# Mutating a helical minibinder against an actinomycete sterol-binding protein

The binder covers a largely nonpolar surface of a sterol-binding protein from Actinomycetes. Two helical stretches of the target present methionine, leucine and alanine side chains, while the loops and strand between them offer charged groups and exposed backbone.

Target sequence: MATLEECRAALTQLTEDIAEDGAKINFDRSLSARIKDLDVVLKGRFENGAFSEIEEATDPAADIKLTLTSDDLVAMCAGELNAMKAMATGRLKLDASLGDMMKLRQLLK

Starting binder, 64 residues: MSRRERRELIAELREFQRELRRKAREFIEEQRRSGEPPDREYYESLQYAKDLLQAKQATINALQ

The predicted pose of the binder on its target:
């Protein structure tokens, strides 16, 4: 079990890693991550290659909704867990439109 | 993994498949209503949905 601060740092790193490519395709979307074992929601927003600070929230509503454990979030940041494989095996739940899912796949290469 | 946990995971994977099929149907209808010809991104998006459904099915099969 990772700490909330570790999860905030991991999600921040992940969004920064894809921010440059997101700007190239005008990807403008809100994001939420529900961390199952901490019972916490973290939210942020991509807009023109910039992202907001990741904030705690109680409502998971967002354009792109992720659900995963604290350890899996940290592992993805460390390059130890592939996001596409995690989705395939049920470790990562992703709820987004098909078009947005396709864009995320391109951004997370 | 307990037997209960395995059943719940399979149920979640099947729910994801149902939702993805629904999203794909909506995606097809939206393109049709746009009146624009399908492009490469359209076909790639549908292929991605097909591949993801197949991957989830393989995981379900492995858990059974």
């Amino acid at each position: 079990m990772a700490t909330l601060e570790e999860c905030r740092a991991a999600l921040t790193q992940l969004t920064e890693d894809i921010a440059e490519d997101g700007a190239k395709i005008n990807f403008d979307r809100s994001l939420s991550a529900r961390i199952k074992d901490l019972d916490v929601v973290l939210k942020g927003r991509f807009e023109n290659g910039a992202f907001s600070e990741i904030e705690e929230a109680t409502d998971p509503a967002a354009d792109i909704k992720l659900t995963l454990t604290s350890d899996d979030l940290v592992a993805m940041c460390a390059g130890e867990l592939n996001a596409m494989k995690a989705m395939a095996t049920g470790r990562l739940k992703l709820d987004a439109s098909l078009g947005d899912m396709m864009k995320l796949r391109q951004l997370l290469k | 993994m307990s037997r209960r946990e395995r059943r719940e995971l399979i149920a979640e994977l099947r729910e994801f498949q149902r939702e993805l099929r629904r999203k794909a149907r909506e995606f097809i209808e939206e393109q049709r209503r746009s009146g624009e010809p399908p492009d490469r991104e359209y076909y790639e998006s549908l292929q991605y949905a097909k591949d993801l459904l197949q991957a989830k099915q393989a995981t379900i099969n492995a858990l059974q």

All structures and binding effects described here are computed rather than measured.

On the binder's first helix, K23 forms a salt bridge with target D95, and F27 rests on target L98. On its second helix, Y48 lies against target M101, M102 and R105, while L52, K56 and T59 meet target M87, A88 and T89. Each mutant is made from the current lead, initially the starting binder, and compared with it.

## A24F

The A24F mutant is predicted to be a weaker binder than the current lead. On the first helix, A24 only grazes target L98, and with phenylalanine there the complex cannot be modelled reliably. The ring may be too large for the space. Alanine stays.

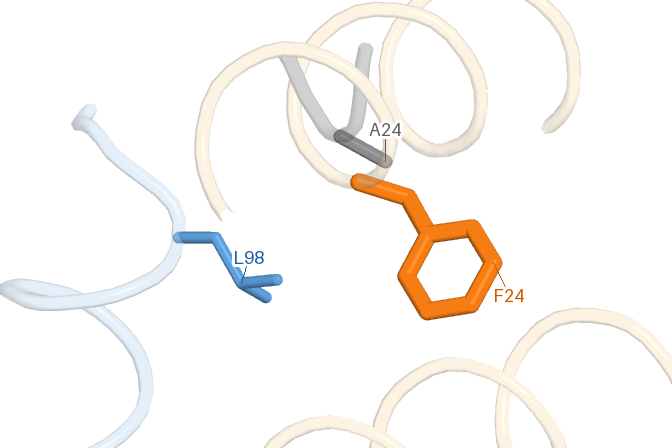
A24F beside target L98, with the old side chain gray, the new one orange and the target blue. Only one of the repeated predictions is pictured each time, with dashes for its possible hydrogen bonds; the description keeps to bonds found in a majority of the models.

## A24V and L52R

With A24V and L52R, binding is expected to increase. V24 grazes target L98 just as alanine does. On the second helix, R52 gives up leucine's packing against target M87 and finds no steady partner. Binder Y48 also loses target M101, and binder K56 loses target M87 and A88. These contacts do not explain the gain, and neither mutation can be credited alone. Both are carried forward.

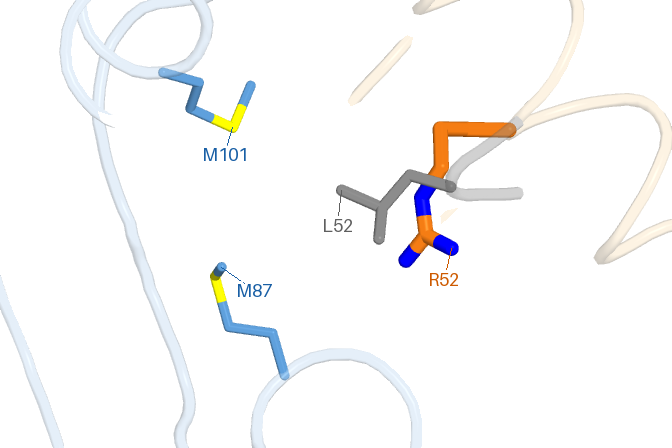
L52R with target M87 and M101.

## F27I and A49Y

Against the current lead, F27I with A49Y is predicted to make a far poorer binder. F27 and A49 press on target L98 from different helices, and the mutant has no dependable placement. Trimming one side chain and greatly enlarging the other probably spoils the fit around that leucine. Neither is kept.

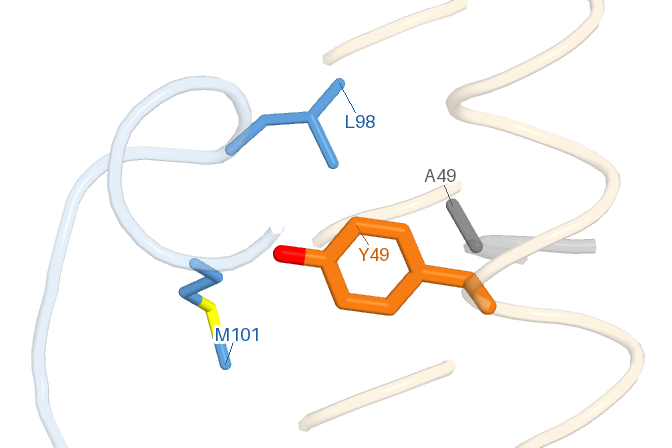
A49Y with target L98 and M101.

## K56M

In the K56M mutant, modelled recognition of the target is far poorer. K56, on the second helix, has no steady contact in the current lead, yet replacing it with uncharged methionine leaves the binding mode uncertain. The contacts offer no explanation, and the lead stands.

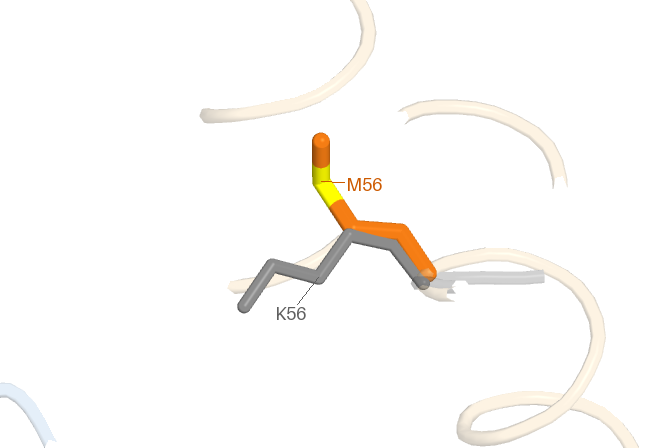
K56M laid onto the earlier design's pose, with no target residue near enough to draw.

## K23I and F27I

If the binder undergoes K23I and F27I, its complex is predicted to form much less readily. K23 pairs with target D95 and touches target A96, while F27 covers target L98. No reliable complex emerges for the mutant. Isoleucine supplies neither a positive charge nor a broad aromatic face, so either loss could be responsible. Both mutations are dropped.

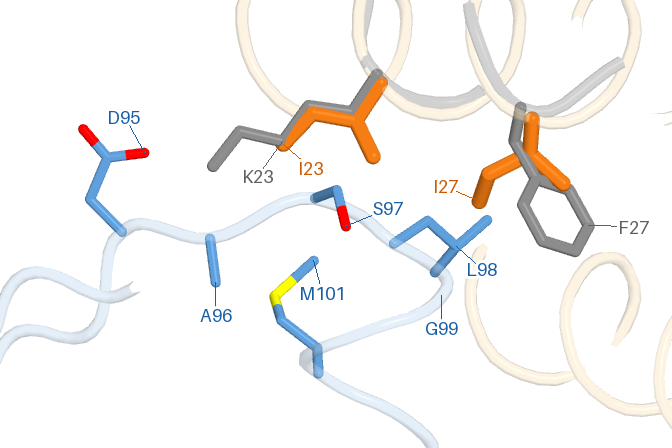
K23I and F27I laid onto the earlier design's pose, near target D95, A96 and L98.

## F16D

F16D is computed to be strongly affinity-enhancing. On the first helix, F16 has no steady partner, whereas D16 forms a salt bridge with K93 on the target's strand. Binder L20 and Y48 also regain target M101, and Y48 reaches target M84. Exchanging an idle hydrophobic ring for a complementary charge probably helps seat both helices. This mutant becomes the current lead.

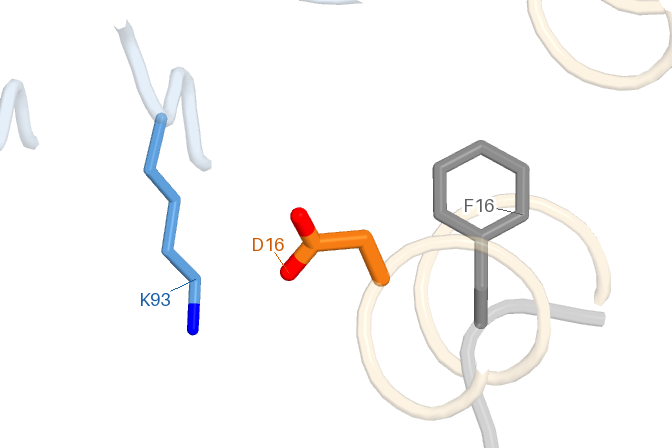
F16D with target K93.

## E19D and K56D

The mutant carrying E19D and K56D is predicted to be a much weaker binder. In the current lead, first-helix E19 pairs with target K93, although it lies near the like charge of target D95. Binder K56 again hydrogen-bonds to the backbone of target M87 and touches A88. Neither aspartate holds a contact, perhaps because both are too short, and binder L20 and R52 lose packing too. The pair is discarded.

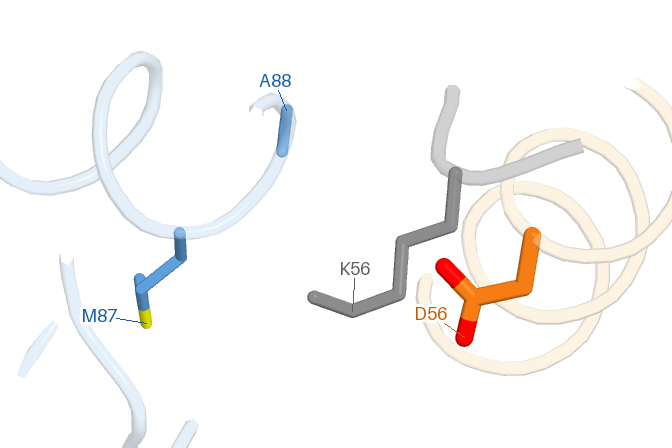
K56D with target M87 and A88.

## Y48I and A49W

Once Y48I and A49W are introduced, binding is expected to decrease sharply. Y48 spans target M84, L98, M101, M102 and R105, and neighbouring A49 sits against L98. The mutant cannot be placed with confidence. Isoleucine probably covers less of this patch, while tryptophan may crowd it. The lead is unchanged.

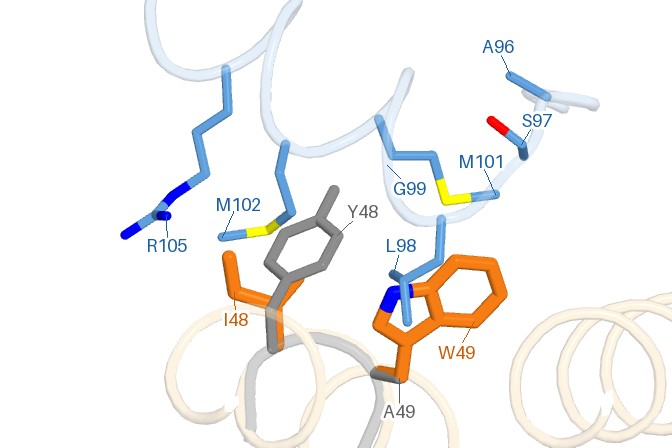
Y48I and A49W laid onto the earlier design's pose, near target L98, M101, M102 and R105.

## R52L and K56M

Against the current lead, R52L with K56M is predicted to make a better binder. R52 by now lies against target M84 and M87, and the restored leucine adds A88. M56 keeps lysine's contact with target A88 but not its backbone hydrogen bond. Elsewhere, binder K23, F27 and D51 gain contacts with target A96, G99 and M84 respectively, while the E19 salt bridge and some packing by L20 and Y48 disappear.

Two nonpolar side chains plausibly suit this nonpolar target helix. Since K56M alone fares badly in an earlier lead, its effect seems to depend on context, possibly L52 or D16. Both mutations are carried forward.

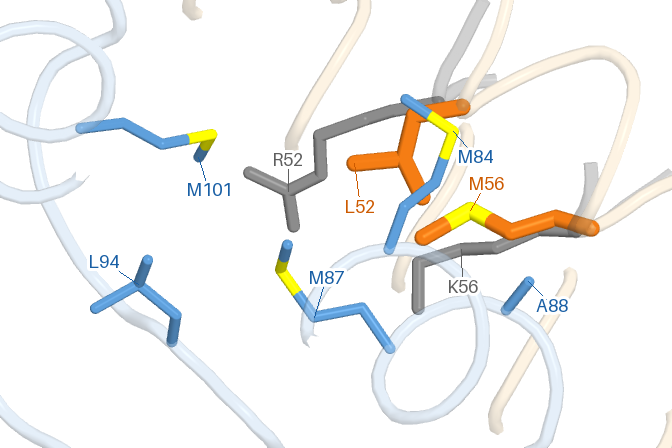
R52L and K56M with target M84, M87 and A88.

## D16E and Y43L

With D16E and Y43L, predicted recognition of the target is about equal to that of the current lead. E16 preserves the salt bridge to target K93 and adds packing against it, suggesting that either acid serves. Position 43, on the second helix, holds no steady contact before or after. The lead is retained.

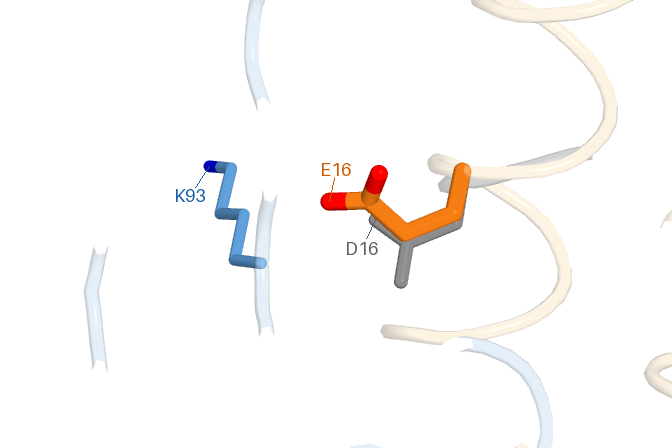
D16E with target K93.

## K23W

If the binder undergoes K23W, its complex is expected to form far less readily. K23 combines its salt bridge to target D95 with packing and a backbone hydrogen bond at target A96. Tryptophan yields no trustworthy structure, probably because a bulky, neutral ring cannot take over these polar roles. Lysine stays.

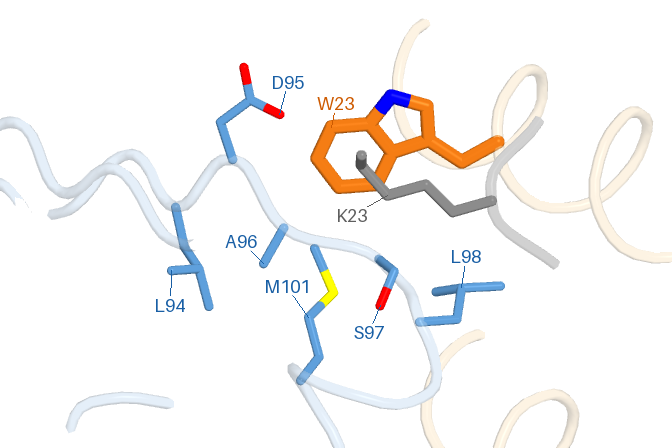
K23W with target D95, A96 and their neighbours.

## K23H and T59E

Together, K23H and T59E are computed to be strongly affinity-reducing. H23 retains the contacts with target A96, but meets target D95 through a hydrogen bond in place of the salt bridge. Near the end of the second helix, E59 touches target T89 and loses threonine's hydrogen bond to the backbone of target A88. Either polar loss could matter, and neither mutation is kept.

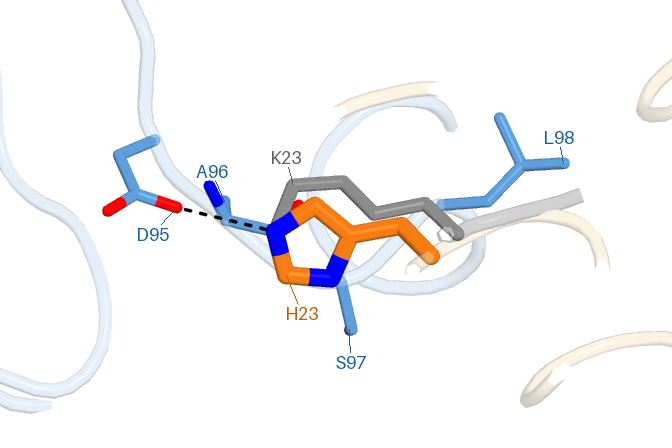
K23H with target D95, A96, S97 and L98.

## S45I and M56N

The mutant with S45I and M56N is predicted to bind far more weakly. On the second helix, I45 keeps serine's contacts with target L98 and M102 and adds G99, which binder F27 loses. The shorter, polar N56 scarcely reaches target A88. Crowding at one site and lost packing at the other may both contribute. The lead stands.

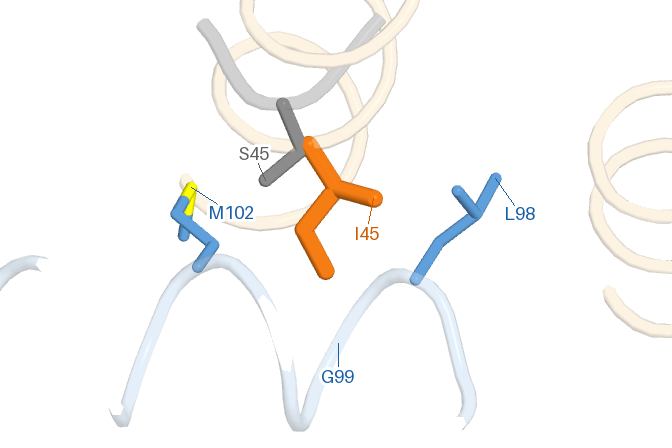
S45I with target L98, G99 and M102.

## F27H and T59L

With F27H and T59L, binding is expected to fall steeply. The smaller, more polar H27 keeps target L98 but loses G99. L59 rests on target T89, without threonine's hydrogen bond to target A88. The two effects cannot be separated, and both mutations are dropped.

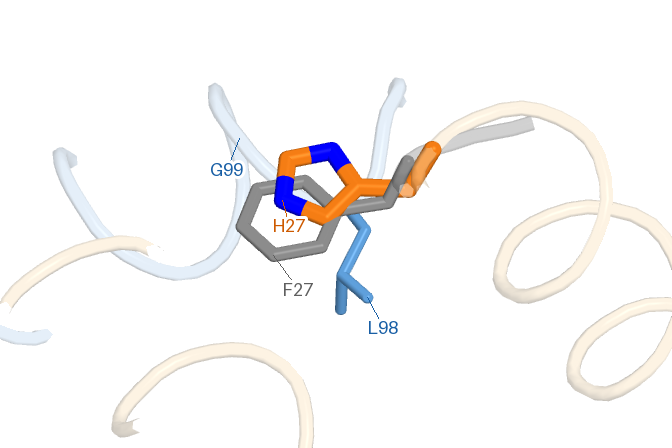
F27H with target L98 and G99.

## S45V

Against the current lead, S45V is predicted to make a poorer binder. Valine touches target L98 and M102 as serine does, but binder F27 loses target G99. The same loss accompanies I45, suggesting that a branched side chain here disturbs the ring's packing. Serine stays.

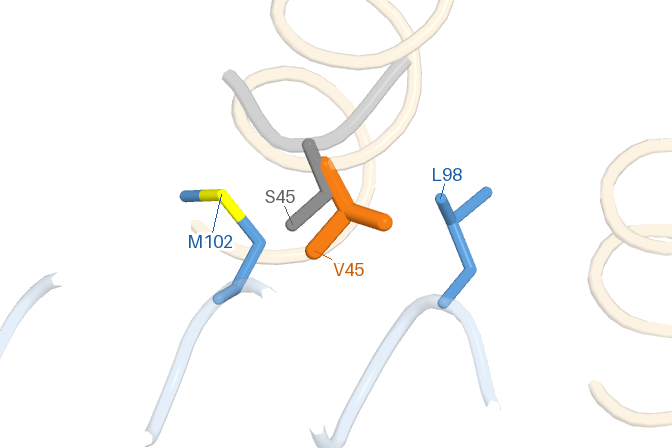
S45V with target L98 and M102.

## A49R and M56L

In the mutant with A49R and M56L, modelled recognition is far poorer. A49 and M56 contact target L98 and A88 respectively, and their replacement leaves no convincing complex. A long, charged arginine probably fits badly against target L98, though leucine's different shape at position 56 may also count. Neither is kept.

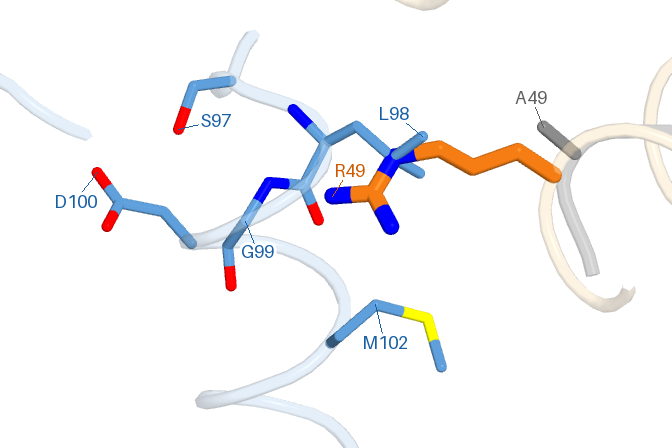
A49R laid onto the earlier design's pose, near target L98, D100 and M102.

## The final design: F16D, A24V and K56M

The best design is the lead produced by R52L and K56M: MSRRERRELIAELREDQRELRRKVREFIEEQRRSGEPPDREYYESLQYAKDLLQAMQATINALQ

It is predicted to bind far better than the starting binder. It differs by F16D, A24V and K56M, with position 52 back at its original leucine.

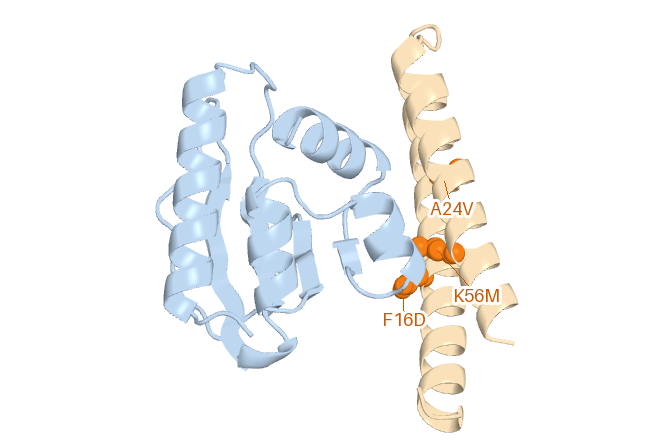
The final complex, with the target pale blue, the binder pale orange and the side chains from F16D, A24V and K56M as orange spheres.

## What this target wants from a binder

The predictions favor complementary charges along the target's strand: an acid at binder position 16 for target K93, and lysine at 23 for target D95 and the adjoining A96 backbone. The acid is the only gain isolated by a single mutation.

Around target L98 and the nearby methionines, they favor aromatic F27 and Y48 beside small S45 and A49, with valine accepted at 24. Along target M84, M87 and A88, they favor nonpolar L52 and M56 together, flanked by D51 against M84 and by T59 hydrogen-bonded to the A88 backbone.

The predictions disfavor replacing binder K23, placing a large ring at 24 or adding a branched side chain at 45. On the less direct evidence of paired mutations, they also disfavor bulk at 49, short polar residues at 56, and replacing F27, Y48 or T59.